# Side-chain replacements in a minibinder for a succinylglutamate desuccinylase/aspartoacylase domain protein

The target is the succinylglutamate desuccinylase/aspartoacylase catalytic domain-containing protein from Eubacteriales.

Target sequence: MEHTPLETSFTIMESGVPGNTILVVGGIHGDETSGWRAADKLKKVKPKTGTLIVLSPANAPGSRKGERNVELYRDLNRSFPGGKKRDLTDELAASIYQKIIEYSPVLVIDLHEASREGDRRDFLGNSLIITDSENIDGLIFDLLLESQDGSLNTSAPFTCYNGTPKGSLNRTVTETLGIPAITVEVSQEDEPDMRIRNHLAVVHRILKFYSME

Starting binder, the first template: EEEEDEEFIKLLIKIVEEIIEYLEEEIEEDEDSERSPSNRWLLRLIKYQFFYLKEIMADGDKESNSKRYKVLYRILIQLIEQRRRNDDDANQ

This is the structural model for those sequences.
């Protein structure tokens, strides 16, 4: 993996102080550019404790072209844990999944964008999306509260949804590894720079919750 | 006025207590349904809101209490509306 396109995507920022490991993922969908642009900015962050790991872009071919899927193949966020088929999407999913096992983060944060092009009942921005996991309830409540009272400093309040698709990164790491995950869906109705700002506001607040800032 | 806000907060606490009891009964009656994990998650977040509401009532800072209850009310409405949307989608 060290000499594959995926190798250049993982950046590890160690504090030198014992603590938690958090993984931030951007660019699973290449057309959701604020996700990997925000994740790229996080590569310059040195945590106070523990380790911050950034995978960005997760879908490098799609992100380079601004495309949702891996080079017109399948949706990466329907392909986890991978290893069942021998196409590029399946191999990429398997590689990411194995790295998550290796790193054993206490939380995975996955940065996405939401649009209204789907069913209006399915519009997800701005939101935090989880698979049921008890150990992050307090964090989710803090994020919702602070997005509503203005102290999170996002462009608009966030809501929360419990429910992730089969084969998504979020559902897979939670159900198969017991690792909680938060998918951050920022609204494509915001300007691109604001989408990046909203991602960063959420991530930095999460790092604070874990004493990493 | 501030007294009307305080009466609304007391009413909201009672409403939240009723929602908690309803969800607990629903979970107990149907532990194996596909809806039980979603109901357990919703119950946990509403309980966090409930404890925060009670702290507001105990806190003497009158100016922040008015704004805090409005925020908590909005969060409660979001969580309830999300539950209704999931119910509708599941029945389709």
């Amino acid at each position: 993996m060290e000499h594959t396109p995926l190798e250049t995507s993982f950046t590890i920022m160690e504090s030198g102080v014992p603590g938690n490991t958090i993984l931030v993922v951007g660019g699973i969908h290449g057309d959701e550019t604020s996700g990997w642009r925000a994740a790229d900015k996080l590569k310059k962050v040195k945590p106070k404790t523990g380790t911050l790991i950034v995978l960005s872009p997760a879908n490098a071919p799609g992100s380079r072209k601004g495309e949702r899927n891996v080079e017109l193949y399948r949706d990466l966020n329907r392909s986890f844990p991978g290893g069942k088929k021998r196409d590029l999407t399946d191999e990429l999913a398997a590689s990411i999944y194995q790295k998550i096992i290796e790193y054993s983060p206490v939380l995975v944060i996955d940065l996405h964008e939401a649009s209204r092009e789907g069913d209006r009942r399915d519009f997800l921005g701005n939101s935090l999306i989880i698979t049921d996991s008890e150990n992050i309830d307090g964090l989710i409540f803090d994020l919702l509260l602070e997005s509503q009272d203005g102290s999170l400093n996002t462009s608009a309040p966030f809501t929360c949804y419990n429910g992730t698709p089969k084969g998504s990164l979020n559902r897979t790491v939670t159900e198969t590894l017991g690792i909680p995950a938060i998918t951050v869906e920022v609204s494509q109705e915001d300007e691109p720079d604001m989408r990046i700002r909203n991602h960063l506001a959420v991530v930095h607040r999460i790092l604070k919750f874990y004493s990493m800032e | 006025e501030e007294e009307e806000d305080e009466e609304f907060i007391k009413l909201l606490i009672k409403i939240v207590e009723e929602i908690i009891e309803y969800l607990e009964e629903e979970i107990e009656e149907d532990e194996d349904s596909e809806r039980s994990p979603s109901n357990r998650w919703l119950l946990r977040l509403i309980k966090y809101q409930f404890f925060y509401l009670k702290e507001i009532m105990a806190d003497g800072d009158k100016e922040s209490n008015s704004k805090r209850y409005k925020v908590l009310y909005r969060i409660l409405i979001q969580l309830i509306e999300q539950r209704r949307r999931n119910d509708d989608d599941a029945n389709q």

Every structure and binding outcome here comes from a computed prediction, not a measurement.

## Y52W and Q78L

What happens with tryptophan at binder position 52 in helix 2 and leucine at 78 in helix 3?

Prediction: The variant is predicted to bind about as well as the template, which stays. W52 keeps target F141 but loses L145, while L78 still touches target T159 but cannot make glutamine's hydrogen bond to Q148. A new hydrogen bond from binder R74 to the target's Q148 backbone may compensate.

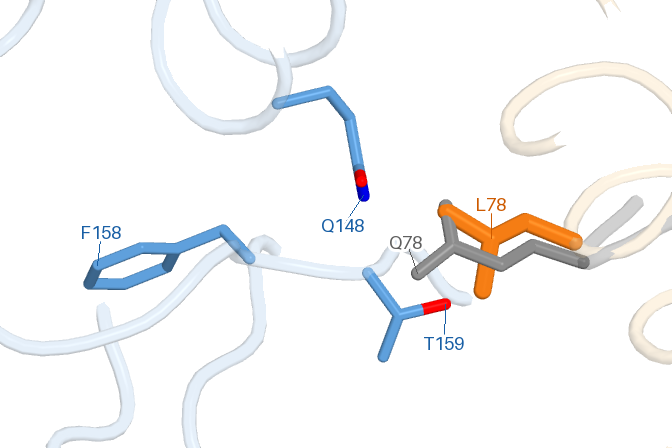
Q78L beside target Q148, F158 and T159, with the old side chain gray, the new one orange and target residues blue. Only one of the repeated predictions is pictured each time, with dashes for its possible hydrogen bonds; the text counts only contacts that most of the models share.

## V71F and D89V

How does the binder fare with phenylalanine at 71 in helix 3 and valine at loop position 89?

Prediction: Predicted binding hardly changes, and neither replacement is kept. F71 meets the same target residues as valine, Q148 and D149, and binder R68 gains target L145. V89 gives up a salt bridge to target R121 but also removes a negative charge near target D122, effects that may cancel.

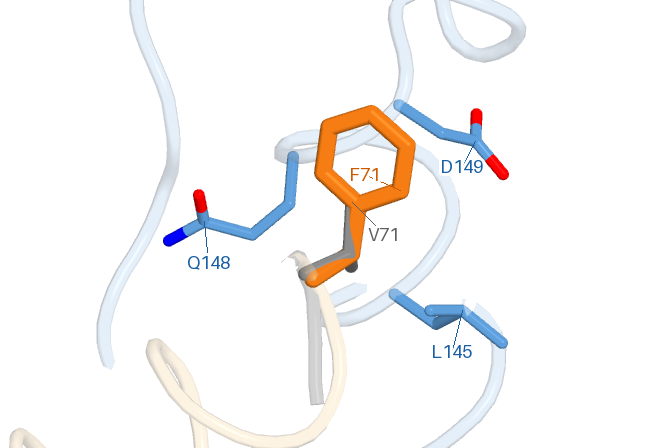
V71F with target L145, Q148 and D149.

## Q82I and D89E

What if binder Q82 in helix 3 becomes isoleucine and the loop's D89 lengthens to glutamate?

Prediction: The pair is predicted to leave binding much the same, so the template stands. Position 82 trades target Y161 for C160. E89 retains the charge but has no stable partner, while binder R85 reaches target D122.

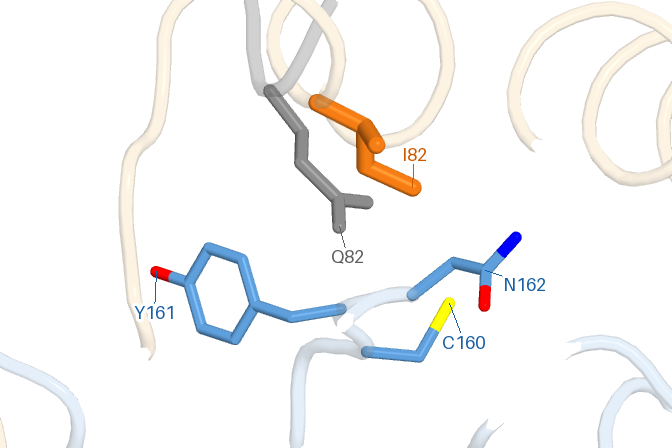
Q82I near target C160, Y161 and N162.

## I75M

Does a flexible methionine in place of branched I75, in the binder's helix 3, make a difference?

Prediction: This variant is predicted to bind no better or worse and is set aside. Isoleucine touches target L145 and Q148, whereas methionine lies across F141, L144 and L145. Binder R74 also bonds to the target's Q148 backbone. Reaching more of the hydrophobic patch is apparently not enough.

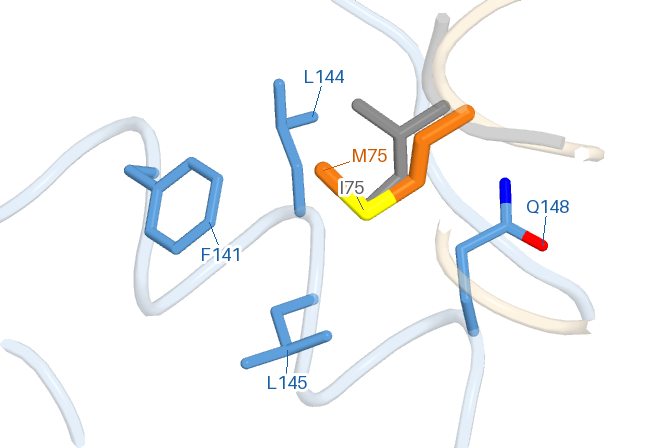
I75M with target F141, L144, L145 and Q148.

## Q49M and I75V

What follows from methionine at binder position 49 in helix 2 and valine at 75 in helix 3?

Prediction: Together they are predicted to improve binding, and the variant becomes the template. M49 rests against target F141 as glutamine does, but a nonpolar side chain plausibly suits that ring better. V75 keeps target Q148 and exchanges L145 for L144. Either replacement, or both, could be responsible.

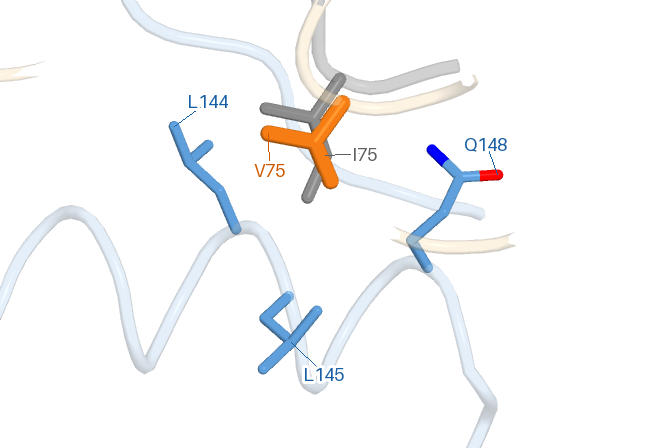
I75V beside target L144, L145 and Q148.

## L79D and D89H

How does the binder respond to aspartate at 79 in helix 3 and histidine at loop position 89?

Prediction: It is predicted to bind worse, so the template is retained. L79 lies against target L144, whereas D79 only grazes N162. H89 touches target R121, where the template's D89 has no lasting contact.

The binder shifts and gains contacts, including a salt bridge from its R40 to target D132, but its M49 and Y52 both leave target F141. Putting a charge beside a hydrophobic patch is a likely cause, though its effect is not isolated.

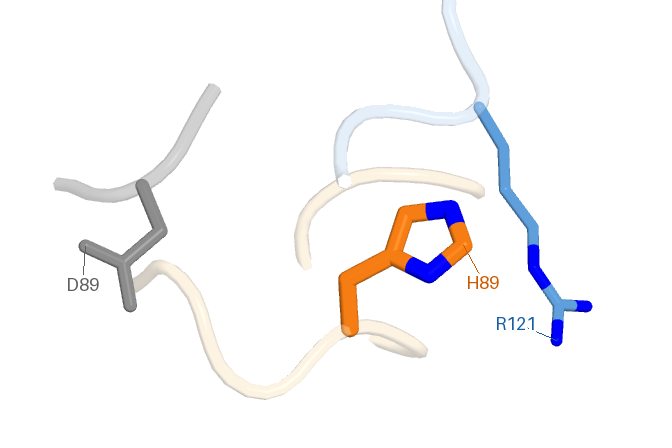
D89H near target R121, with the old binder laid onto the new pose.

## S38Y

What does a bulky tyrosine do in place of S38 in the binder's helix 2?

Prediction: Binding is predicted to stay level, and serine remains. Tyrosine turns a glancing contact with target N162 into a fuller one, which suggests that extra packing on this polar loop residue counts for little.

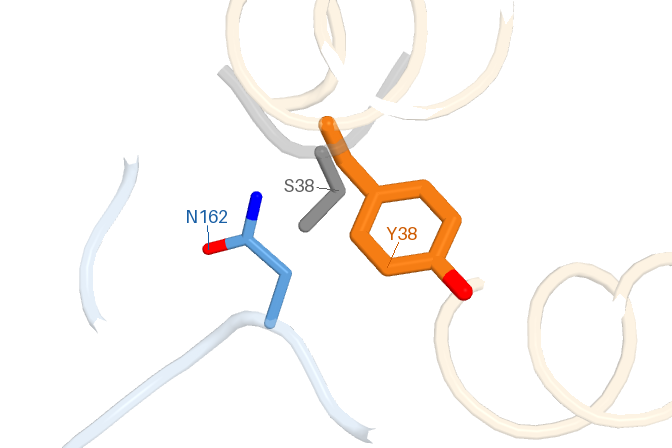
S38Y next to target N162.

## S38V and Q78E

What about valine at binder position 38, combined with glutamate at 78 in helix 3?

Prediction: The variant is predicted to bind like the template and is not adopted. Valine, like serine, only brushes target N162. E78 loses the hydrogen bond to target Q148 and rests on T159, so that bond appears dispensable.

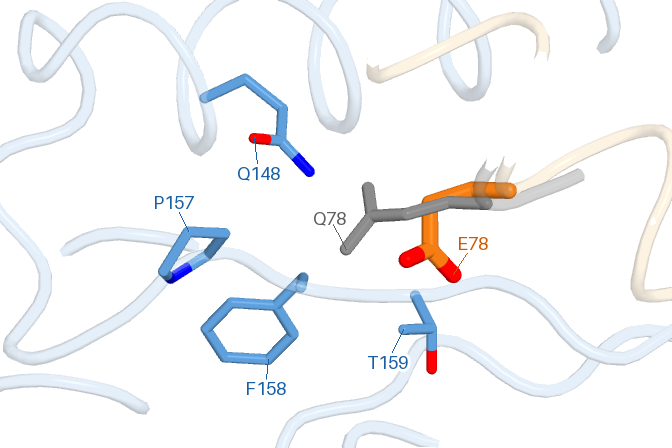
Q78E with target Q148, P157, F158 and T159.

## W41M and L45A

What happens when W41 becomes methionine and L45 becomes alanine, a turn apart in the binder's helix 2?

Prediction: These replacements are predicted to impair binding severely, and both are dropped. In the template, W41 spans target I130, C160 and N162, and L45 touches target D137. The variant cannot be placed reliably on the target, so its contacts are unknown. Losing the broad ring and neighboring leucine may remove an anchor, but their shares cannot be separated.

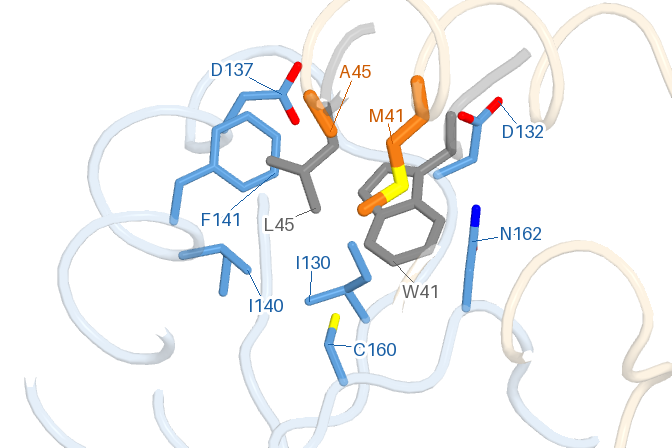
W41M and L45A with target I130, D132, D137, I140, F141, C160 and N162.

## K67R and V71A

How do arginine at 67 and alanine at 71, both in helix 3, affect the binder?

Prediction: The variant is predicted to bind better and takes over as template. R67 reaches target D149, whereas lysine has no regular partner. A71 keeps target Q148 and D149 but releases L145. Elsewhere, binder Q82 gains a hydrogen bond to the target's C160 backbone, and binder D89 a salt bridge to target R121. Arginine may suit the acidic neighbor, or alanine may ease the fit; neither is tested alone.

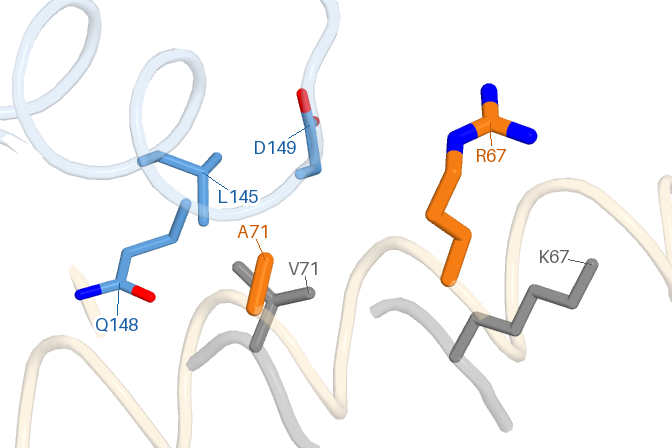
V71A and K67R beside target L145, Q148 and D149.

## D89L

Does it matter if the binder's loop residue D89 becomes leucine?

Prediction: No real change in binding is predicted, and D89 stays. Leucine loses the salt bridge to target R121 and finds nothing stable in its place, implying that this ion pair contributes little.

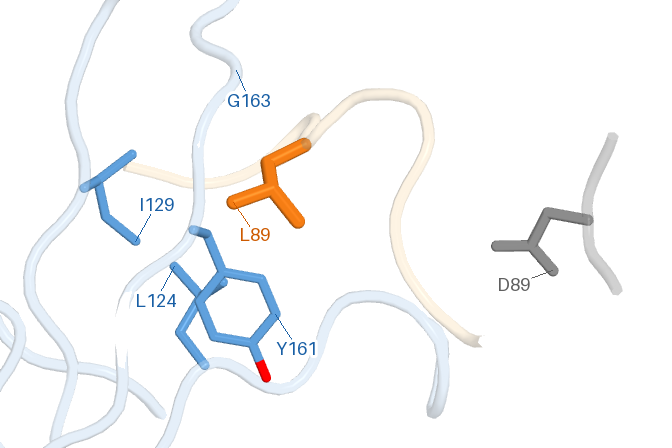
D89L with target L124, I129, Y161 and G163, the old binder laid onto the new pose.

## L72V

What comes of shortening L72 to valine in the binder's helix 3?

Prediction: The replacement is predicted to be neutral for binding, leaving the template as it is. Leucine skims target F141 and L145, and valine skims only L145, which binder A71 now also meets. There seems to be little direct contact to lose here.

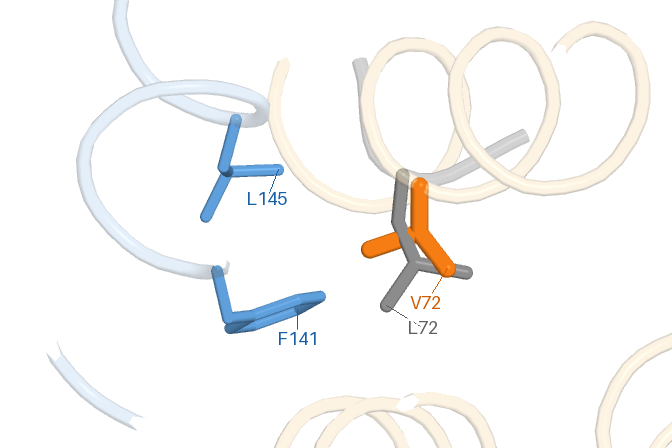
L72V near target F141 and L145.

## R44K and A71V

What if binder R44 in helix 2 becomes lysine while position 71 returns to valine?

Prediction: This combination is predicted to impair binding and is discarded. R44 forms salt bridges with target D132 and D137 and touches E134, while lysine merely leans on D137. V71 regains target L145. The binder shifts, picking up target I140 and F141 through its L45 and L72 but losing the polar links made by its Q82 and D89.

Arginine's broad guanidinium group probably bridges the acids in a way lysine cannot. However, A71V also undoes part of an earlier favorable pair and may share the blame.

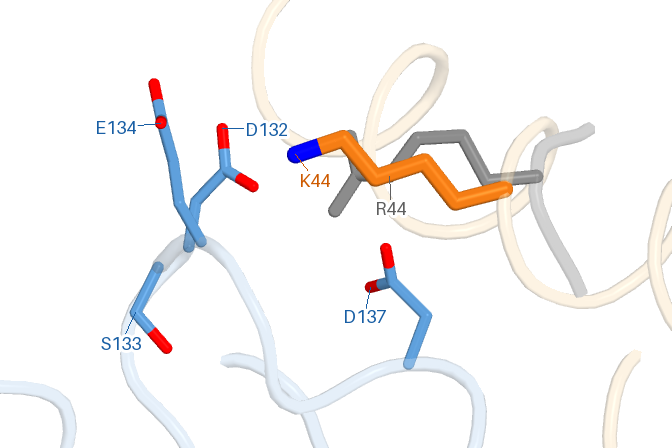
R44K with target D132, S133, E134 and D137.

## R74M

How does uncharged methionine compare with R74 in the binder's helix 3?

Prediction: The two are predicted to bind about equally, and arginine is retained. Both lie against target Q148, so the charge seems unnecessary for that contact. Binder Q78 loses its hydrogen bond to the same residue without evident cost.

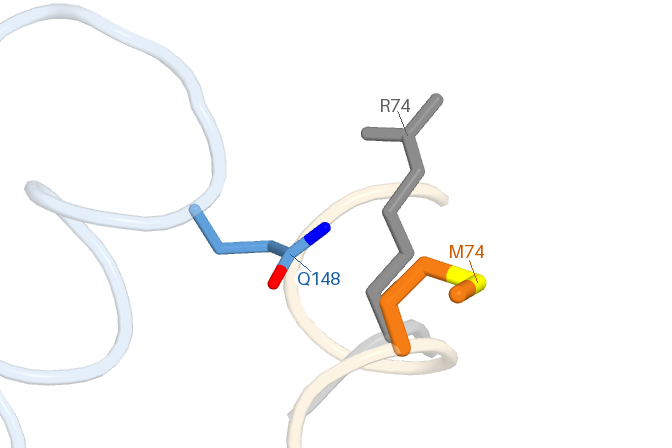
R74M beside target Q148.

## L72F

What does an aromatic ring do at binder position 72 in helix 3?

Prediction: With phenylalanine, the binder is predicted to bind worse, so leucine stays. F72 presses on target F141, which leucine scarcely reaches. Binder V75 also gains F141, and binder A71 gains target L145. Meanwhile, binder Y48 loses target D137, binder D89 loses its salt bridge, and binder Q82 moves its hydrogen bond from target C160 to Y161. The ring may crowd the interface, although the contacts alone do not settle the cause.

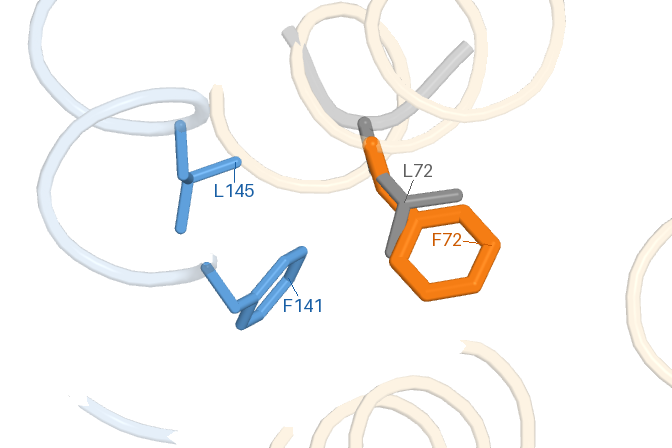
L72F with target F141 and L145.

## Y48L

What results from exchanging Y48 for leucine in the binder's helix 2?

Prediction: Y48L is predicted to improve binding and is carried forward. Leucine keeps target D137 and F141 while giving up G138. Since no contact is added, the reason is uncertain, but a smaller nonpolar side chain may fit more comfortably against the target helix.

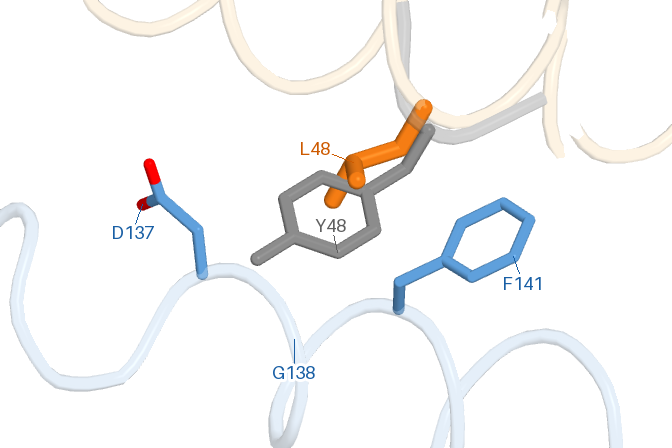
Y48L beside target D137, G138 and F141.

## The design with Y48L, Q49M, K67R, V71A and I75V

The best design overall carries these five replacements. It is predicted to bind far better than the starting binder, and its interface is modelled with confidence.

Final sequence: EEEEDEEFIKLLIKIVEEIIEYLEEEIEEDEDSERSPSNRWLLRLIKLMFFYLKEIMADGDKESNSRRYKALYRVLIQLIEQRRRNDDDANQ

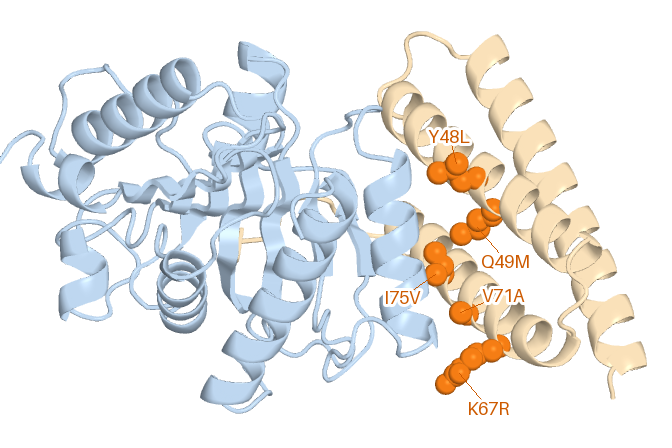
The whole final complex, with the target pale blue, the binder pale orange and side chains that differ from the start as orange spheres.

## What this target wants from a binder

On binder helix 2, the predictions favor keeping W41 against target I130, D132, C160 and N162, with L45 nearby and R44 bridging target D132 and D137. The evidence for all three comes from paired replacements. Around target F141, they favor medium-sized nonpolar side chains, binder L48 and M49, alongside an aromatic residue at 52.

On binder helix 3, they favor compact A71 and V75 facing the target helix around L144, Q148 and D149. Binder R67 arrives with A71, though it has no steady contact in the final model. Binder positions 38, 74, 78, 82 and 89 tolerate some change, and the polar links made by 78 and 89 appear optional.

The predictions disfavor shrinking binder W41 and L45 together, placing phenylalanine at 72, and the pairs R44K with A71V and L79D with D89H. Across these variants, they appear to reward a good fit more than added bulk or extra contacts.